# Tuning a minibinder against survivin

The starting design is a helical minibinder of 85 residues. Its target is isoform 2 of baculoviral IAP repeat-containing protein 5, better known as survivin. No experiment stands behind the structures or the binding outcomes described here; all are computed predictions.

Target sequence: MGAPALPQIWQLYLKNYRIATFKNWPFLEDCACTPERMAEAGFIHCPTENEPDLAQCFFCFKELEGWEPDDNPIEEHRKHSPGCAFLTVKKQMEELTVSEFLKLDRQRAKNKIVCMIENKD

Starting binder sequence: SALMILAQVDRITNNTGIETLDGFRYIYFDTSRRINATRSARVIEMLISVLRRKKAEAEARGDDVADIHQAFIDVAEARLRELRQ

Here is the predicted structure of the unmutated complex.
Amino acid sequence: MGAPALPQIWQLYLKNYRIATFKNWPFLEDCACTPERMAEAGFIHCPTENEPDLAQCFFCFKELEGWEPDDNPIEEHRKHSPGCAFLTVKKQMEELTVSEFLKLDRQRAKNKIVCMIENKD
Amino acid sequence: SALMILAQVDRITNNTGIETLDGFRYIYFDTSRRINATRSARVIEMLISVLRRKKAEAEARGDDVADIHQAFIDVAEARLRELRQ
Repeated sequence: MGAPALPQIWQLYLKNYRIATFKNWPFLEDCACTPERMAEAGFIHCPTENEPDLAQCFFCFKELEGWEPDDNPIEEHRKHSPGCAFLTVKKQMEELTVSEFLKLDRQRAKNKIVCMIENKD
Repeated sequence: SALMILAQVDRITNNTGIETLDGFRYIYFDTSRRINATRSARVIEMLISVLRRKKAEAEARGDDVADIHQAFIDVAEARLRELRQ
């Protein structure tokens, strides 16, 4: 296989990779929570048999379900995970300097550890 | 060549305040391609040894670029496993 463009753990920093995770997502062009809008807010689609609309932020790992067509993904993310550093970044991810990116990724790695401890799934 | 690979890694790690993530994607992709085009397991082993030293030096000074060195170590280790199948 060909060489990867980025390590897999960093690919989700790119919106198009997050959009690609949405499978059979029912809220399309007539909704506020389209895959594009979900991805812009940092979400990836993590469906299970019992939770087909489960979405998770790639950065803070907050999981939300029970989505409705008029939900605003950015506002739902801010409401339920107000401390998420992804929400505070004012640049596109691609425009961050490598120095800024590495600092964010250290926070993401810490968030993952905390999530794993709290959930023990 | 191993020298070109190491020069590209040094360019990234010495310029983190200037280089953007978008620019990094291109350099990472090209550097990874060069690693994956390397056919000598011995050259890959040397590359890993140098990258591990650079990572350790970065860690000793508290420099986040250690994570960049680790990313290339991972690519090189995967290539080494491929060469030894």

The binder sits across two stretches of the target, an N-terminal segment that includes Leu6, Pro7 and Trp10, and a largely helical region from Met93 to Arg106. A binder loop and the start of helix 2 form backbone hydrogen bonds with the second stretch. Further along, helix 2 lays aromatic side chains on the N-terminal segment, while helix 4 reaches both regions. Each mutant is built on the running best, at first the starting design, and is compared with it.

## The loop and helix 4 around target Val98 and Leu102

T16M changes a binder loop residue, Thr16, that rests on target Val98 and Ser99 and hydrogen bonds to both, backbone to backbone. The way I see it, T16M is a predicted loss for binding. Met16 keeps those contacts and also reaches target Leu102, so the contacts alone do not explain the result. Perhaps a flexible methionine steadies the loop less well than a branched threonine.

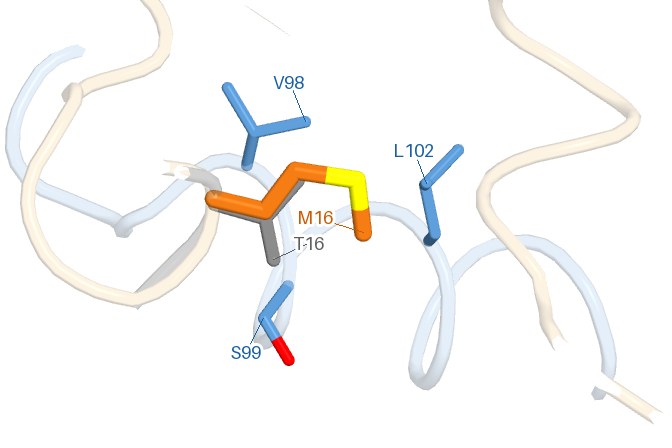
T16M beside target Val98, Ser99 and Leu102, with the old side chain gray, the new one orange and target residues blue. Only one of the repeated predictions is pictured each time, with dashes for its possible hydrogen bonds; the discussion ignores those that don't recur across predictions.

E19I/I68W replaces binder Glu19, which touches target Val98 and shares a backbone hydrogen bond with it, and binder Ile68, which lies against target Leu102. This pair is predicted to weaken binding to the target greatly. The mutant has no reliable bound arrangement from which to read contacts. Tryptophan may be too bulky for the isoleucine's space, though either mutation could be responsible.

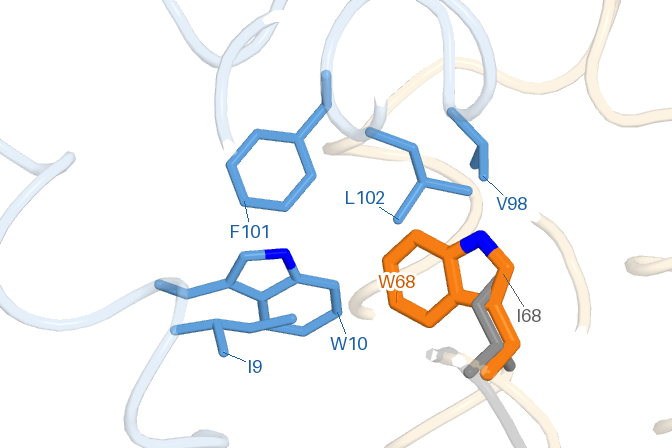
I68W among target Ile9, Trp10, Val98, Phe101 and Leu102.

I68V alone trims one carbon from the binder side chain that meets target Leu102. With I68V, the binder is expected to hold the target far more loosely. Its placement on the target becomes uncertain. Such a large response to a small trim suggests a close fit at position 68, which would also be consistent with the tryptophan mutant.

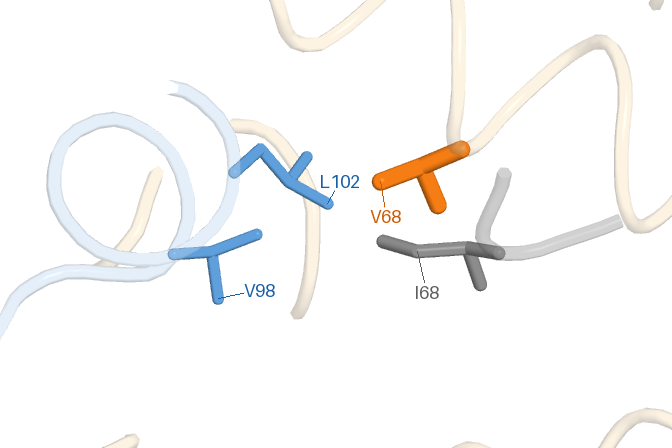
I68V next to target Val98 and Leu102.

## Helix 2 and the loop leading into it

L21I/N36F alters two places on helix 2. Binder Leu21 nestles among target Met93, Glu94 and Phe101 and makes a backbone hydrogen bond with target Leu96, whereas binder Asn36 has no lasting contact. I read this pair as a large loss for predicted binding. No dependable complex emerges. Isoleucine branches closer to the backbone than leucine and may fit that hollow poorly, but a cost from the new phenylalanine cannot be excluded.

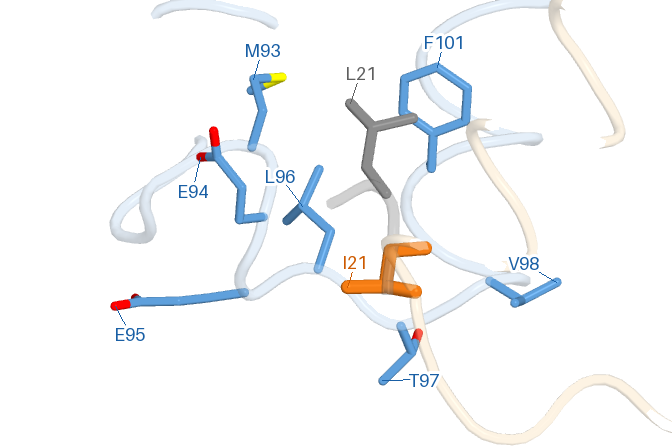
L21I with target Met93, Glu94, Leu96, Phe101 and their neighbours.

Y28N puts a small amide in place of binder Tyr28, whose ring covers target Ala5, Leu6 and Pro7. In the model, this mutation sharply weakens binding to the target. The binder adopts a different position, in which Asn28 has no consistent partner on the target. Asparagine is probably too short and polar to cover this nonpolar strip.

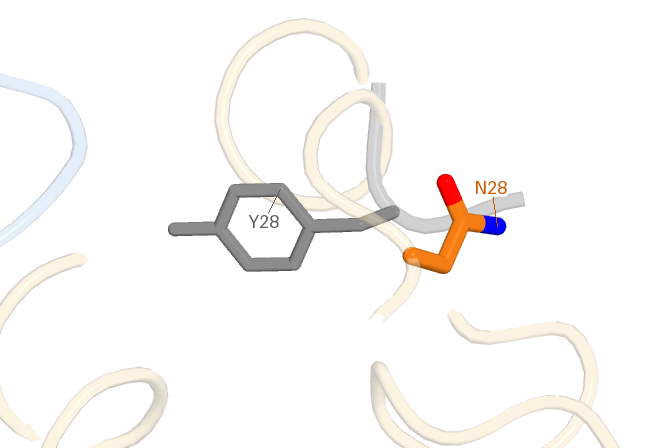
Y28N with the old binder laid onto the new pose, where no target residue is near enough to be drawn.

F24D swaps in an acid for binder Phe24, which sits against target Leu6, Trp10 and Val98. This binder is predicted to grip the target much more loosely. It cannot be placed with confidence. The likely reason is twofold: the ring's hydrophobic packing is gone, and a carboxylate would have to shed water to enter nonpolar surroundings.

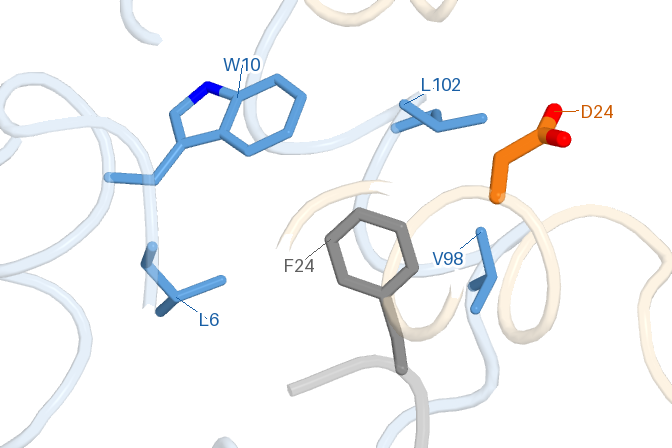
F24D laid onto the earlier design's pose, with target Leu6, Trp10, Val98 and Leu102.

E19D keeps the charge but shortens binder Glu19, the loop residue that touches target Val98 and bonds to its backbone. As I see it, E19D is a non-event for predicted binding, and it is not carried forward. Asp19 retains the hydrogen bond and gives up the packing. This suggests that the backbone bond is the more important part of that contact.

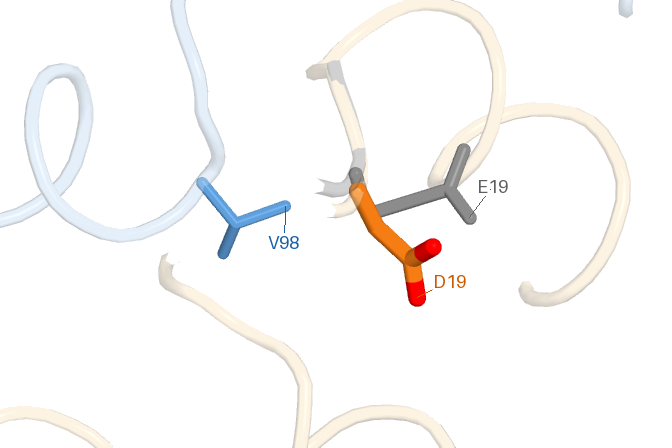
E19D beside target Val98.

L21R brings a long, charged side chain to the place where binder Leu21 meets target Met93, Glu94 and Phe101. The mutation is computed to weaken binding severely. There is no trustworthy pose to inspect. Although target Glu94 offers an opposite charge nearby, the methionine and phenylalanine probably call for a nonpolar partner, perhaps one of leucine's particular shape.

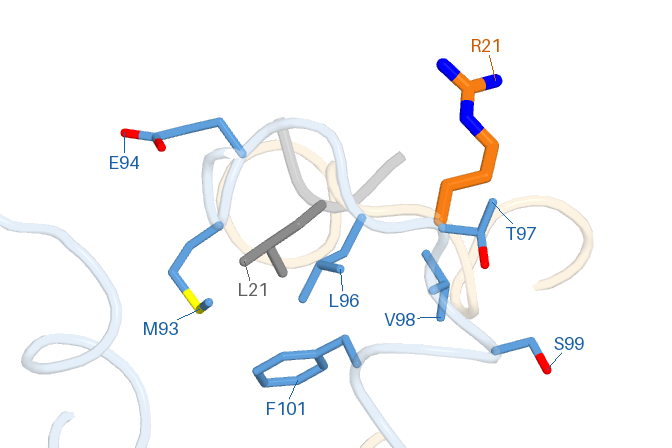
L21R laid onto the earlier design's pose, with target residues including Met93, Glu94, Leu96 and Phe101.

## Helix 2 along the target's N-terminal segment

Y28L/R33V replaces the binder tyrosine lying over target Ala5, Leu6 and Pro7, along with binder Arg33, which makes no regular contact. With these mutations, the binder is expected to bind far more loosely. Its position on the target is unresolved. Leucine is hydrophobic but lacks the broad face of a ring, and valine is a poorer helix former than arginine, so both changes may contribute.

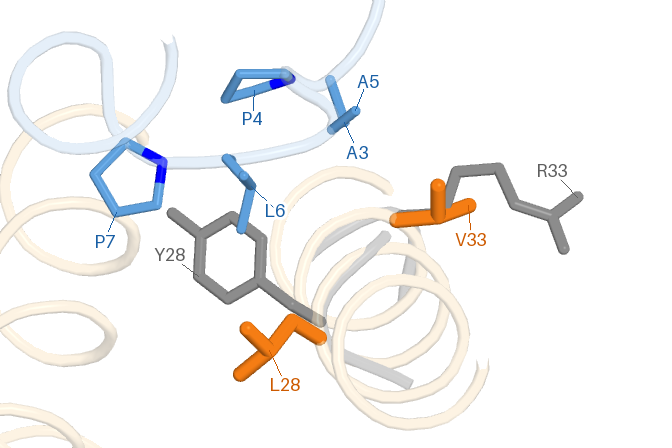
Y28L/R33V laid onto the earlier design's pose, with target Ala3 through Pro7.

Y28F/N36D removes only the hydroxyl from that same binder tyrosine and puts an acid at binder Asn36, which has no steady partner. I take this pair to be a heavy loss for modelled binding. The prediction does not settle on a bound arrangement. A ring alone may be insufficient at position 28, but the tyrosine's contacts show no hydrogen bond to explain why, and Asp36 could equally be the cause.

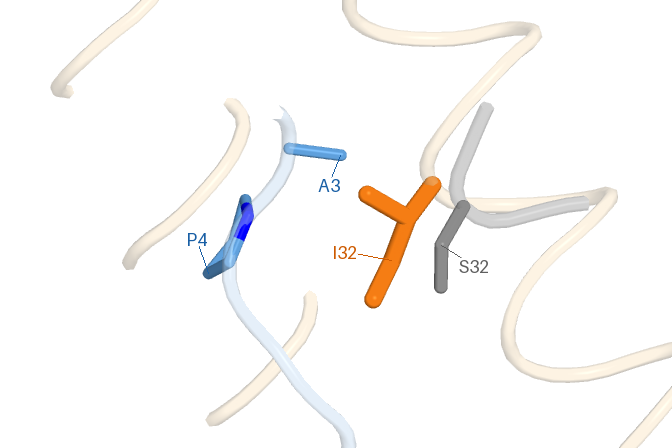
Y28F with target Pro4, Ala5, Leu6, Pro7 and Trp10.

S32I enlarges binder Ser32, one helical turn beyond Tyr28 and without a persistent target contact. S32I in the binder is predicted to weaken binding drastically. No credible complex results, and the serine's contacts offer no explanation. A bulky, branched side chain might crowd the target's nearby N-terminus or disturb helix 2.

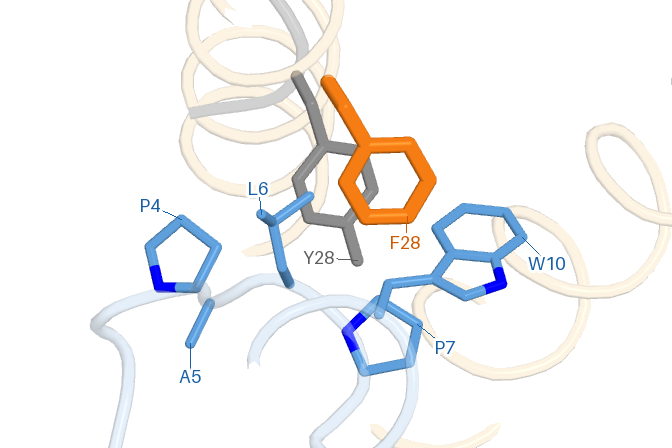
S32I near target Ala3 and Pro4.

## The loop at target Ser99 and the helices flanking target Trp10

T16P, still on the starting design, places proline where binder Thr16 contacts target Val98 and Ser99 through packing and backbone hydrogen bonds. This binder is predicted to hold the target more tightly, and it becomes the running best.

Pro16 preserves the threonine's contacts. Elsewhere, binder Ile12 now meets target Val98, and binder Ile68 adds target Trp10 and Val98. Binder Glu19 and Tyr28 lose their packing against target Val98 and Ala5, respectively. Proline restricts the backbone and may hold the loop in a suitable shape, an idea that fits the order of proline, then threonine, then flexible methionine.

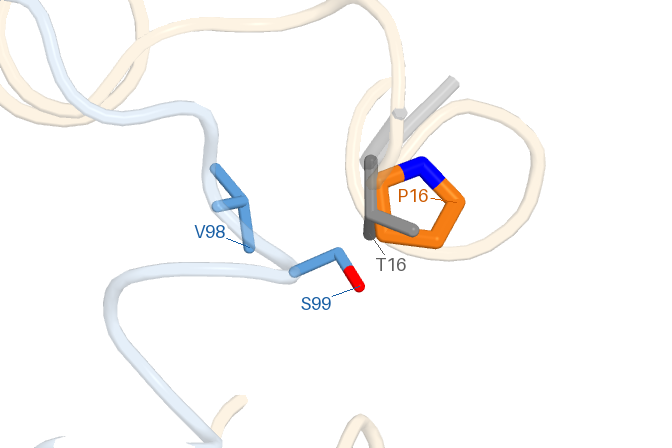
T16P against target Val98 and Ser99.

A71L, added to the T16P design, enlarges binder Ala71, which only grazes target Pro7 and Trp10. To my eye, A71L is a major loss for predicted binding. Leu71 does press on both residues, but binder Phe24 and Tyr28 lose target Pro7, and binder Asp67 loses target Trp10. In exchange, binder Glu19 and Phe24 pick up target Val98, and Tyr28 bonds to the backbone of target Ala5. The leucine seems to act as a wedge, gaining its contacts at its neighbours' expense.

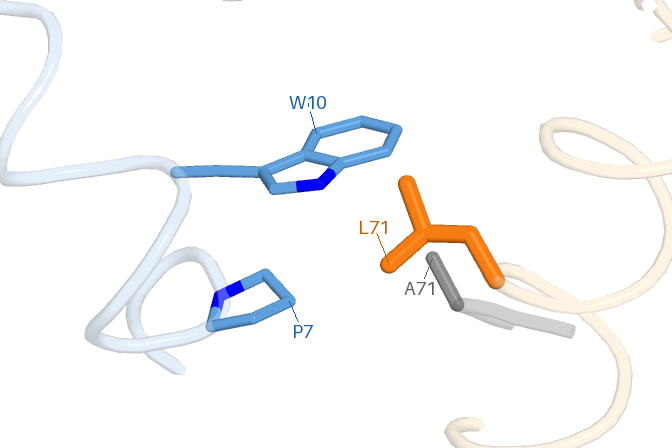
A71L facing target Pro7 and Trp10.

F29R/D67A changes helices 2 and 4 together. In the running best, binder Phe29 touches target Pro4, while binder Asp67 lies against target Trp10 and near the like charge of target Asp105. The pair is computed to strengthen binding to the target and joins T16P in the running best.

Arg29 rests on target Ala5, which binder Tyr28 also regains, and Ala67 keeps the contact with target Trp10. Removing the acid may relieve repulsion, and arginine may suit the edge of the interface better than phenylalanine. Neither mutation is tried alone, so the credit cannot be divided.

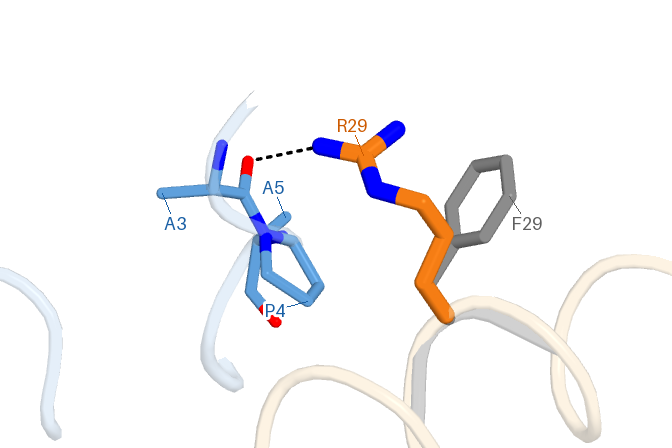
F29R alongside target Ala3, Pro4 and Ala5.

## Helix 4 and the loop opposite target Thr97 to Arg106

A67Q lengthens binder Ala67, a neighbour of target Trp10, without restoring a charge. With A67Q, the binder is expected to bind much like the running best, so alanine stays. Gln67 touches target Leu102 as well as Trp10, to no evident benefit. The position appears to accept neutral side chains of different sizes.

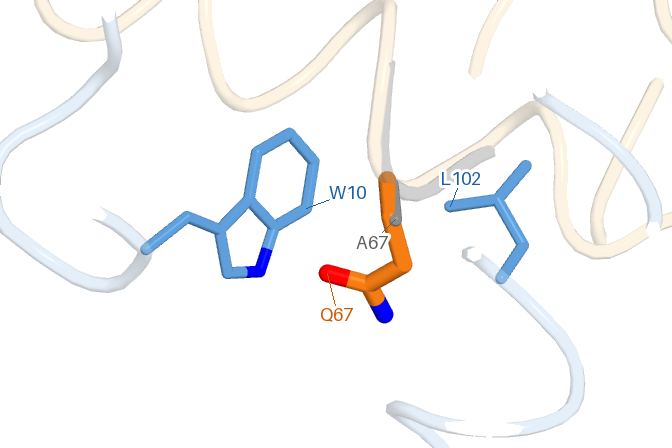
A67Q with target Trp10 and Leu102.

G17T/D64F replaces binder Gly17, which just brushes target Thr97 and Ser99, and binder Asp64, which contacts target Leu102 and forms a salt bridge with target Arg106. I see this pair as making little difference to predicted binding, and it is not kept.

Thr17 remains at the margin. Phe64 gives up the salt bridge and lies across target Leu102, Lys103 and Arg106, while binder Arg29 gains target Ala3. The added packing may offset the lost charge pair, although the two mutations could also mask each other.

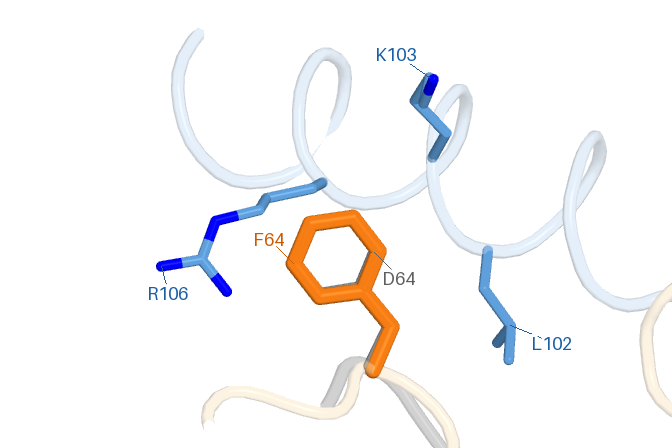
D64F beside target Leu102, Lys103 and Arg106.

## The start of helix 2

F24K substitutes lysine for binder Phe24, which in the running best contacts target Leu6, Pro7 and Trp10. This mutation is predicted to weaken binding steeply. The model gives no reliable placement for the mutant. Since aspartate also fares badly here, the trouble is probably the exchange of a hydrophobic ring for a charge of either sign.

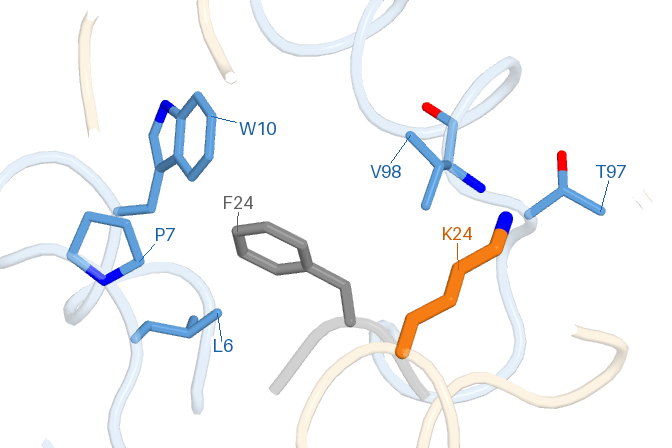
F24K laid onto the earlier design's pose, with target Leu6, Pro7, Trp10, Thr97 and Val98.

D22R reverses the charge of binder Asp22, which lies against target Glu94 and shares a backbone hydrogen bond with it. With D22R, the binder is predicted to bind the target more tightly, and the mutation enters the running best. Arg22 keeps both interactions and adds a salt bridge to Glu94, while binder Glu19 again packs against target Val98. The gain plausibly comes from turning two adjacent acids into an attractive pair.

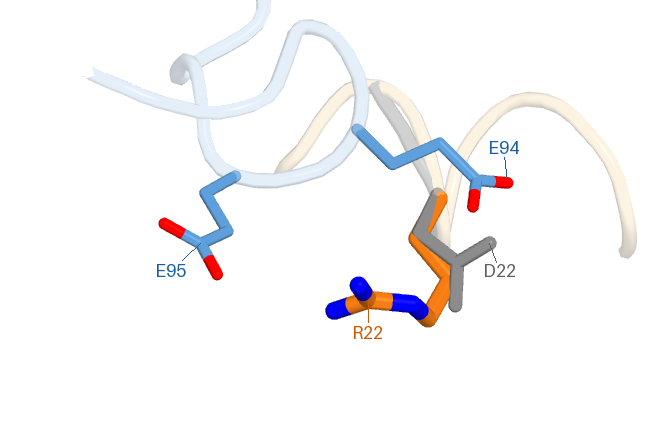
D22R next to target Glu94 and Glu95.

## The whole interface

The best design overall carries T16P/D22R/F29R/D67A. Its modelled interface is confident, and its predicted binding is far better than that of the starting design.

Final binder sequence: SALMILAQVDRITNNPGIETLRGFRYIYRDTSRRINATRSARVIEMLISVLRRKKAEAEARGDDVAAIHQAFIDVAEARLRELRQ

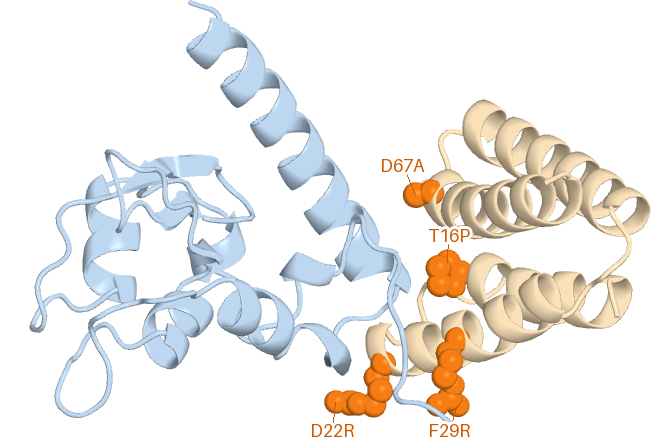
The whole final complex, with the target pale blue, the binder pale orange and side chains that differ from the start as orange spheres.

The predictions favor a closely fitted hydrophobic centre. That means binder Leu21 against target Met93 and Phe101, binder Phe24 against target Leu6, Pro7 and Trp10, binder Tyr28 over target Ala5 to Pro7, and binder Ile68 among target Trp10, Val98 and Leu102. Beside this centre, they favor backbone hydrogen bonds to the target between Glu94 and Ser99, with proline at binder position 16 and a positive side chain at 22 facing target Glu94. Arginine at binder position 29 together with a neutral residue at 67 is also favored, and positions 17, 19 and 64 show some tolerance.

The changes to avoid in the binder, according to these predictions, are a charge at 21 or 24, the loss of tyrosine at 28, a shorter side chain at 68, methionine at 16, and added bulk at 32 or 71. This target appears to reward a steady loop and complementary charges around an undisturbed nonpolar centre, whereas extra contact alone brings no dependable gain.